Substitutions in an antibody Fv against a FaeA-like protein

The target is a FaeA-like protein from Halobacteria: MPDDRDEESGKFTQQYQSEAFLEAVSSINNATTSRIADEVGCSYDLAYRRLKSLEEEDEIKREEVGGSFVWMI

The starting Fv, numbered sequentially along each chain, is: VH: EVQLVQSGAEVKKPGESLKISCKGSGYTSPVNYIGWVRQMPGKGLEWMGIISIEISIIRYSPSFQGQVTISADKSITTAYLQWSSLKASDTAMYYCARRQYITALAYWGQGTLVTVSS VL: DIVMTQTPLSSPVTLGQPASISCRSSQSLVDSAGLTRLSWLQQRPGQPPRLLIYDASNRFSGVPDRFSGSGAGTDFTLKISRVEAEDVGVYYCMQGKRGRFTFGGGTKVEIK

All structures here are modelled, and every effect on binding is a prediction rather than a measurement.

1. Would the antibody bind better or worse after heavy Tyr101Gly? Far worse, by prediction, so the starting design stays. In CDR-H3, Tyr101 hydrogen-bonds to target Glu19 through its backbone, while the variant cannot be placed reliably on the target. Glycine could make the same bond, which suggests that the trouble is a floppier loop or the missing side chain.

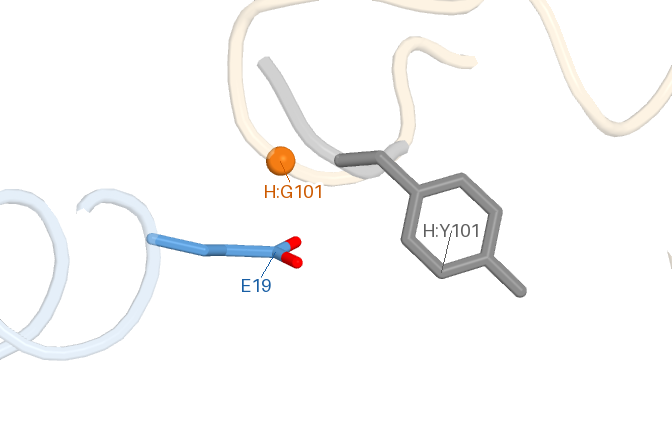
Heavy Tyr101Gly is laid onto the earlier pose near target Glu19, with the old side chain gray, the new residue orange and the target blue. Throughout, dashed lines are the polar contacts of just the one model drawn; only those that persist from model to model count as bonds in the text.

2. Were the antibody to carry light Lys97Arg, how would it fare? Likely better than the start, and the substitution is kept. Both side chains at this CDR-L3 position lie against target Glu57 and form a salt bridge with it. The contacts do not explain the gain, though arginine's broad guanidinium group may meet the carboxylate more favorably.

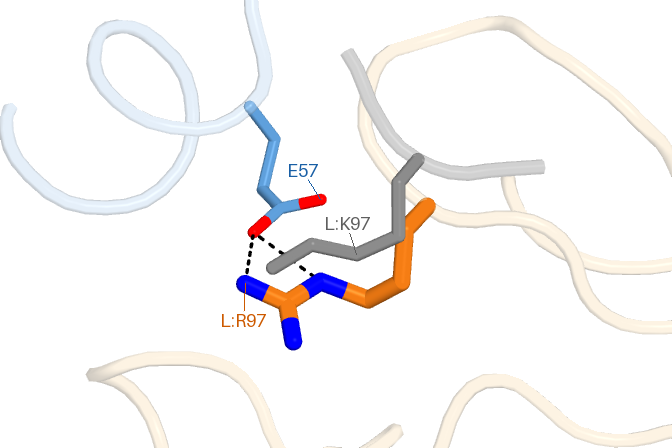
Light Lys97Arg is shown with target Glu57.

3. Does light Ala33Glu make the antibody stickier? No, it is predicted to be much less sticky and is dropped. Ala33 in CDR-L1 makes a backbone hydrogen bond to target Ser53, and with glutamate no dependable binding arrangement emerges. The loop may sit too close to the target helix to accommodate a longer side chain.

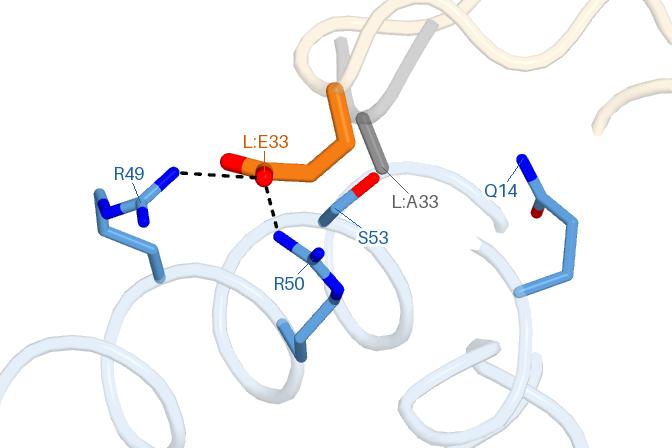
Light Ala33Glu is shown with target Gln14, Arg49, Arg50 and Ser53.

4. Does heavy Arg59Asn/Gln100Arg with light Arg97Asn compromise binding? Yes, severely in the prediction, and none is kept. Heavy Arg59 hydrogen-bonds to the backbone of target Asp58, heavy Gln100 grazes target Glu19, and light Arg97 pairs with target Glu57. The variant's placement is uncertain. Removing two arginines from an acidic patch is a plausible cause, but the three effects cannot be separated.

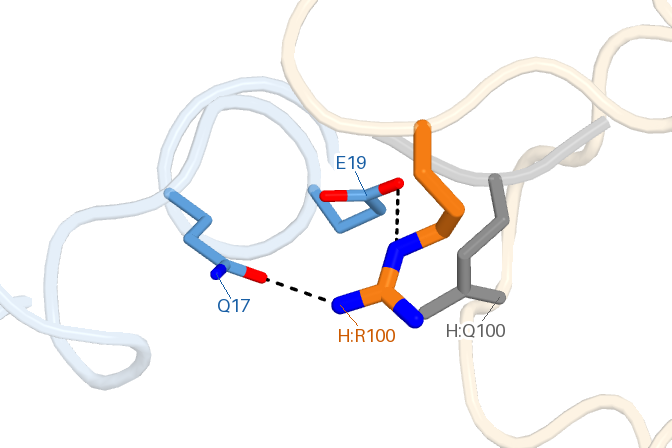
Heavy Gln100Arg is shown with target Gln17 and Glu19.

5. Would binding be better or worse after heavy Arg98Ile with light Gly34Arg/Arg98Glu? Far worse, as modelled, so the set is discarded. Heavy Arg98 and light Gly34 only brush the target, whereas light Arg98 rests against target Glu57 and bonds to it through its own backbone. No convincing complex results. Glutamate there may be repelled by the target's acids, though either other substitution could distort a loop.

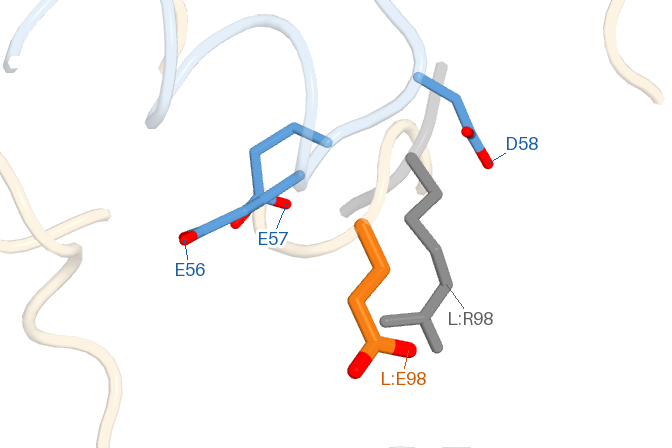
Light Arg98Glu is shown with target Glu56, Glu57 and Asp58.

6. How would heavy Tyr101Asn fare against the best design so far? Likely worse, so tyrosine stays. Tyr101 only skims target Glu19 in that design, and asparagine settles against target Gln17. The antibody shifts, separating heavy Val31 from target Ser26 and heavy Ile102 from target Glu19. The new contact apparently fails to repay the lost packing.

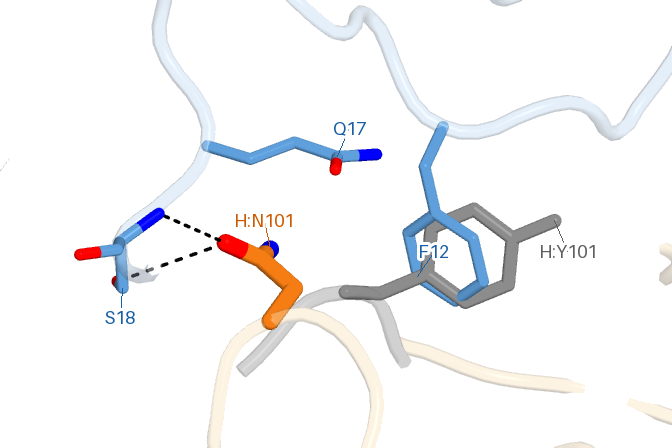
Heavy Tyr101Asn is shown with target Phe12, Gln17 and Ser18, with the old binder laid onto the new pose.

7. Does heavy Ser52Leu make the antibody stickier? Yes, it is predicted to be stickier, and leucine is carried forward. Serine at this CDR-H2 position has no consistent partner, while leucine reaches target Ile73, plausibly burying hydrophobic surface. Nearby, heavy Ile55 loses its packing against that same residue, and heavy Val31 trades target Ser26 for Leu22.

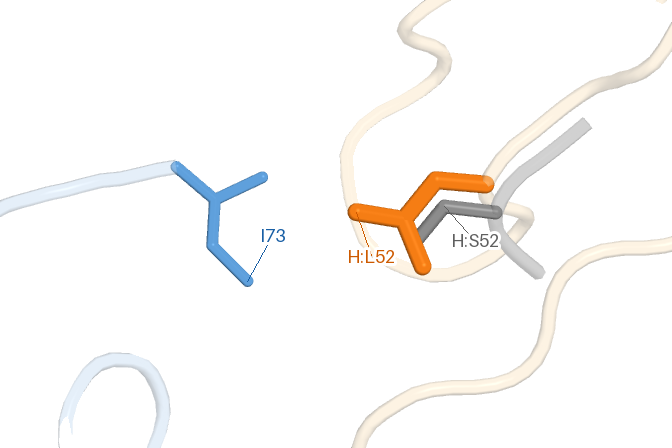
Heavy Ser52Leu is shown with target Ile73.

8. Does heavy Ile102Arg with light Ala33Thr/Arg37Tyr compromise binding? Yes, the computed loss is large, and the set is dropped. Heavy Ile102 nestles against target Ser18, Glu19 and Leu22, whereas arginine hydrogen-bonds to Ser18 and touches Leu54. Light Thr33 lacks alanine's backbone bond to target Ser53, and light Ser32 loses its bond there too. Light Tyr37 still meets target Glu57 but cannot form arginine's salt bridge. Charge in a partly hydrophobic site and a disturbed CDR-L1 may both contribute.

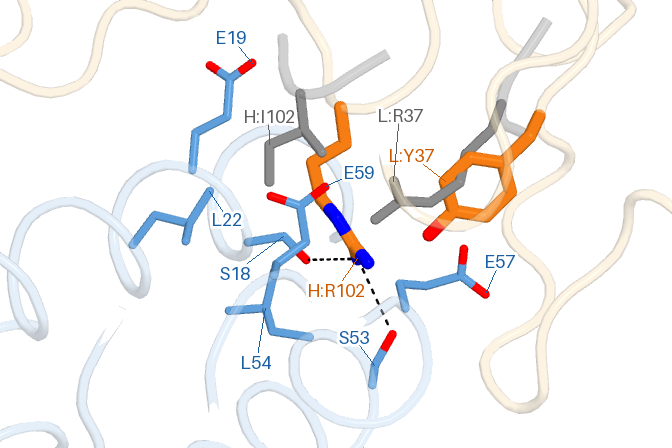
Heavy Ile102Arg and light Arg37Tyr are shown with target Ser18, Glu19, Leu22, Leu54 and Glu57.

9. Would the antibody bind better or worse after light Ser32Arg/Ser57Gly/Arg98Ser? Worse, by prediction, so none is retained. Light Arg32 replaces serine's hydrogen bonds to target Ser53 and Glu56 with packing along that helix and a salt bridge to Glu56. Light Ser98 keeps the backbone bond to target Glu57 but loses arginine's packing, and light position 57 has no steady partner either way. An added salt bridge evidently does not guarantee a net gain.

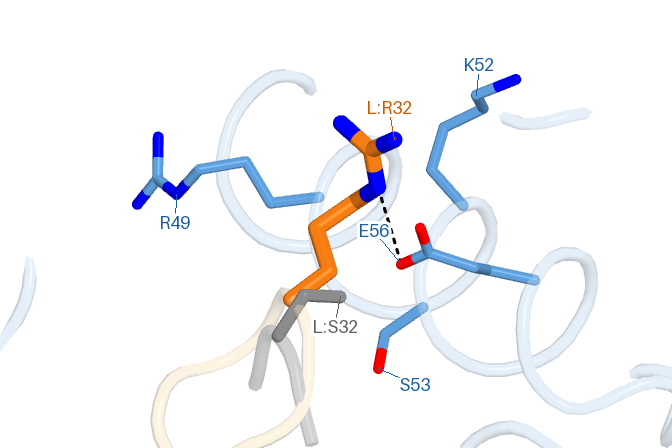
Light Ser32Arg is shown with target Arg49, Lys52, Ser53 and Glu56.

10. Were the antibody to carry heavy Ile55Asn with light Leu35Asp/Arg37Tyr, how would it fare? Likely better than the best design so far, and all three are kept. In CDR-L1, Leu35 has no stable contact, but aspartate hydrogen-bonds to target Ser18 and forms a salt bridge with target Arg50. Light Tyr37 retains packing against target Glu57 without the salt bridge, and heavy position 55 remains marginal. Heavy Ile102 also gains packing against target Glu59, and light Asp31 a bond to target Ser53. The new charge pair is an appealing explanation, but it is not tested alone.

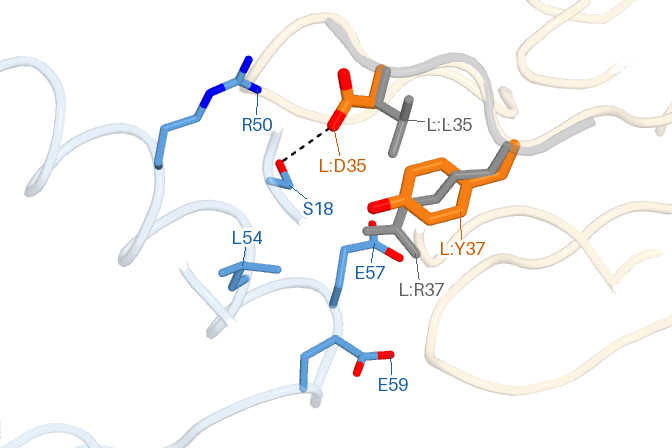
Light Leu35Asp/Arg37Tyr is shown with target Ser18, Arg50, Leu54, Glu57 and Glu59.

11. Does heavy Asn55Lys/Tyr101Asn with light Asp35Leu make the antibody stickier? No, it is modelled as about equally sticky, and the best design so far stands. Light Leu35 gives up aspartate's bonds and lies against target Gln14 and Gln15. Heavy Asn101 keeps the backbone bond to target Glu19 and also meets Gln15, while heavy position 55 still only grazes target Ile73. The new packing may offset the lost polar bonds, so light Asp35 appears replaceable in this setting.

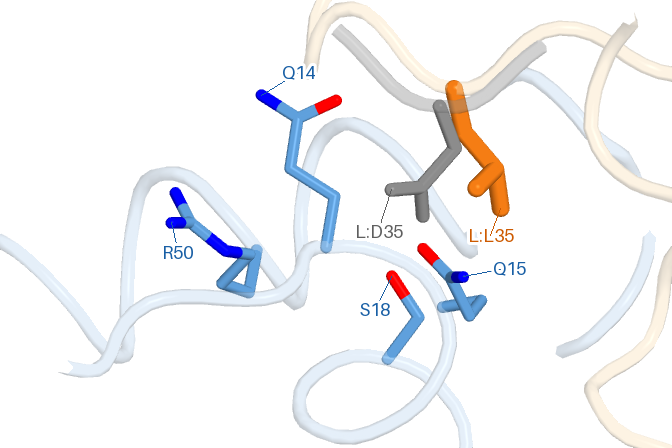
Light Asp35Leu is shown with target Gln14, Gln15, Ser18 and Arg50.

12. Does heavy Tyr33Trp/Tyr101Arg with light Ser57Lys compromise binding? Yes, it is predicted to, and the set is dropped. Heavy Arg101 preserves the backbone bond to target Glu19 and adds a hydrogen bond to target Gln17. Heavy Trp33 loses tyrosine's faint contact with target Ile73, and light position 57 remains unengaged. These contacts do not readily explain the decline.

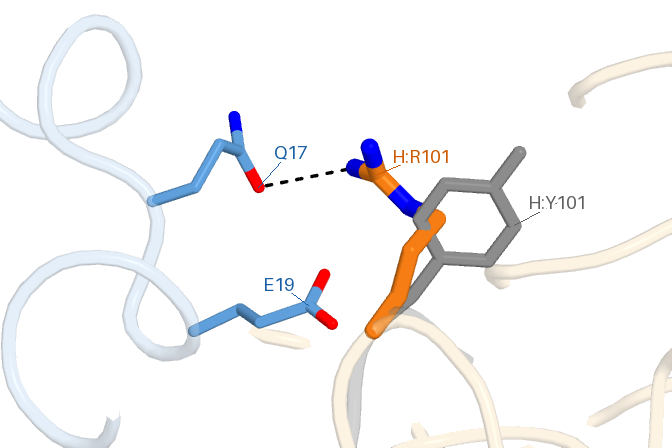
Heavy Tyr101Arg is shown with target Gln17 and Glu19.

13. Would binding be better or worse after heavy Leu52Asn? Worse, as computed, so leucine stays. In the best design so far Leu52 only brushes target Ile73, and asparagine does likewise. However, heavy Ile57 loses its packing there, even as heavy Pro30 gains contact with target Ser26. A polar amide probably supports this hydrophobic cluster less well.

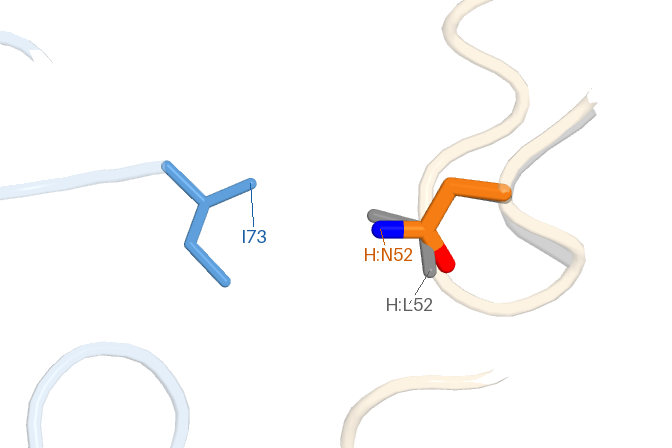
Heavy Leu52Asn is shown with target Ile73.

14. How would the antibody fare with heavy Arg99Asn? Likely far worse, and arginine is retained. Arg99 in CDR-H3 forms a salt bridge with target Glu59, and without it the antibody has no well-defined placement. Asparagine is shorter and neutral, so this single substitution points to the charge pair as an anchor.

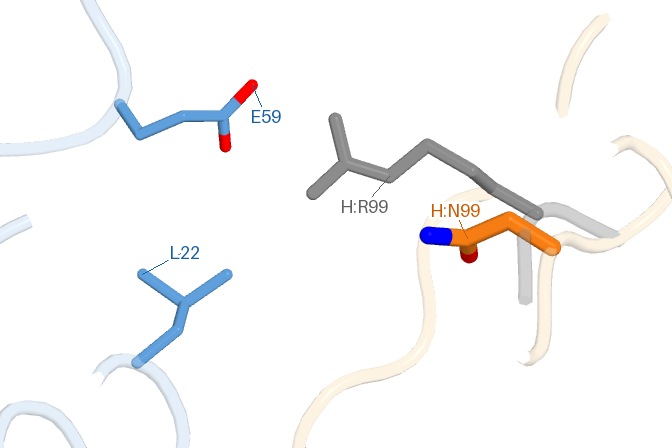
Heavy Arg99Asn is laid onto the earlier pose beside target Leu22 and Glu59.

15. Does heavy Val31Ile/Arg59Asn with light Ser57Trp make the antibody stickier? No, it is expected to be less sticky, and none is kept. In CDR-H1, Ile31 covers target Leu22 and Glu23 just as valine does, and light Trp57 finds no lasting contact. Heavy Asn59 loses arginine's hydrogen bond to the backbone of target Asp58, probably for lack of reach. That loss is the likeliest cause, although it is not isolated.

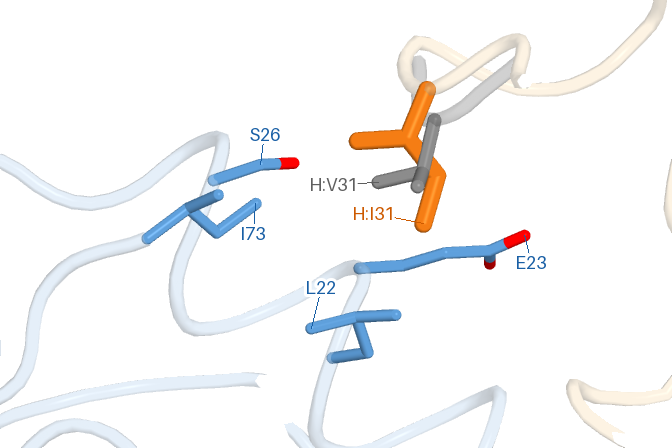
Heavy Val31Ile is shown with target Leu22, Glu23, Ser26 and Ile73.

16. Does light Ala33Gln compromise binding? Yes, predicted binding falls sharply, so alanine stays. Ala33 sits against target Arg50, whereas glutamine meets target Arg49. The antibody shifts, and light Ser32 loses its hydrogen bond to target Ser53. Since neutral glutamine and charged glutamate both do badly here, size seems the shared problem.

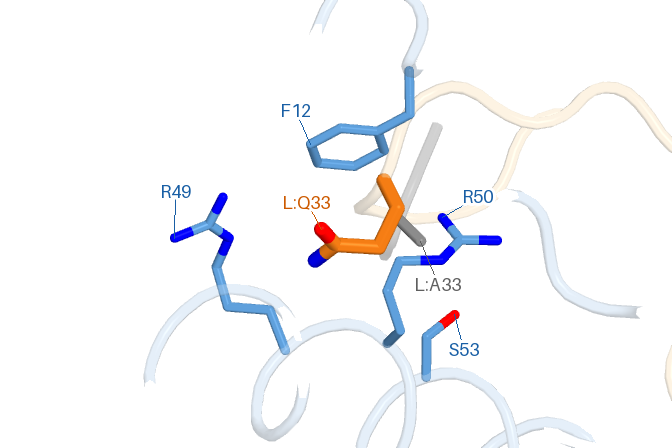
Light Ala33Gln is shown with target Phe12, Arg49, Arg50 and Ser53.

17. Would the antibody bind better or worse after heavy Leu52Phe? Worse, by prediction, and leucine remains. The ring presses against target Ile73, heavy Asn55 bonds to that residue's backbone, and light Asp55 pairs with target Lys11. Yet heavy Ile57 loses its packing against target Ile73, and light Asp31 its bond to target Ser53. Taken with serine and asparagine, this suggests that the site suits a hydrophobic side chain small enough to leave its neighbors in place.

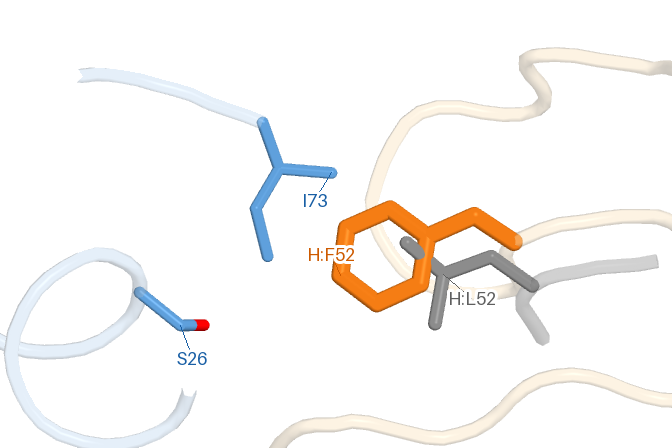
Heavy Leu52Phe is shown with target Ser26 and Ile73.

18. Were the antibody to carry light Asp31Tyr, how would it fare? Likely far worse, so aspartate stays. Asp31 hydrogen-bonds to target Ser53 while lying near the like charge of target Glu57. Tyrosine removes that repulsion but forfeits the bond, and it leans on Glu57 while light Arg97 loses its packing there. The ring may crowd out a more useful neighbor.

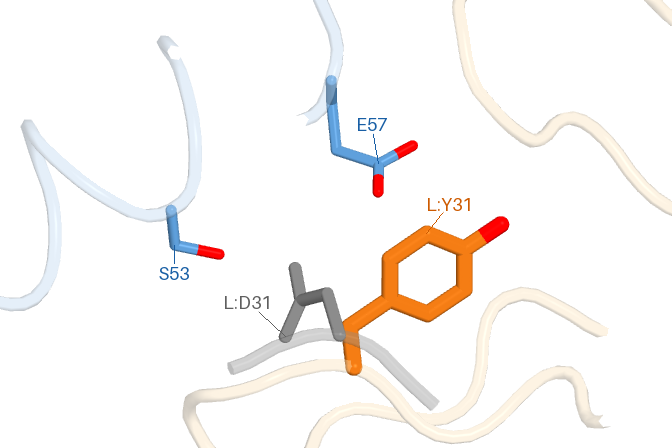
Light Asp31Tyr is shown with target Ser53 and Glu57.

The best overall is design 10, which carries heavy Ser52Leu/Ile55Asn and light Leu35Asp/Arg37Tyr/Lys97Arg. It is predicted to bind far better than the start, with moderate confidence in the modelled interface.

Its sequence is: VH: EVQLVQSGAEVKKPGESLKISCKGSGYTSPVNYIGWVRQMPGKGLEWMGIILIENSIIRYSPSFQGQVTISADKSITTAYLQWSSLKASDTAMYYCARRQYITALAYWGQGTLVTVSS VL: DIVMTQTPLSSPVTLGQPASISCRSSQSLVDSAGDTYLSWLQQRPGQPPRLLIYDASNRFSGVPDRFSGSGAGTDFTLKISRVEAEDVGVYYCMQGRRGRFTFGGGTKVEIK

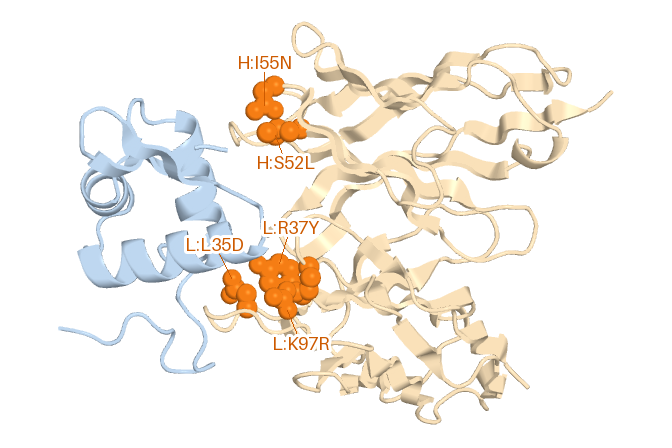
The final complex has the target in pale blue, the antibody in pale orange and the side chains that differ from the start as orange spheres.

Against this target, the predictions favor arginines facing the acidic stretch from Glu56 to Glu59. The evidence is clearest for heavy Arg99 and light Arg97, while heavy Arg59 and light Arg98 are supported only by combined substitutions. Hydrophobic packing is favored too, with leucine at heavy 52 beside heavy Ile57 near target Ile73, and probably isoleucine at heavy 102 against target Leu22. At heavy 101, tyrosine is the safest residue tried.

In CDR-L1, the predictions favor compact side chains: Asp31 and Ser32 bonding to target Ser53, Ala33 against target Arg50 and, less critically, Asp35 pairing with that arginine. They disfavor bulk at light 31 or 33, glycine at heavy 101, polar or aromatic residues at heavy 52, and loss of the salt bridge to target Glu59.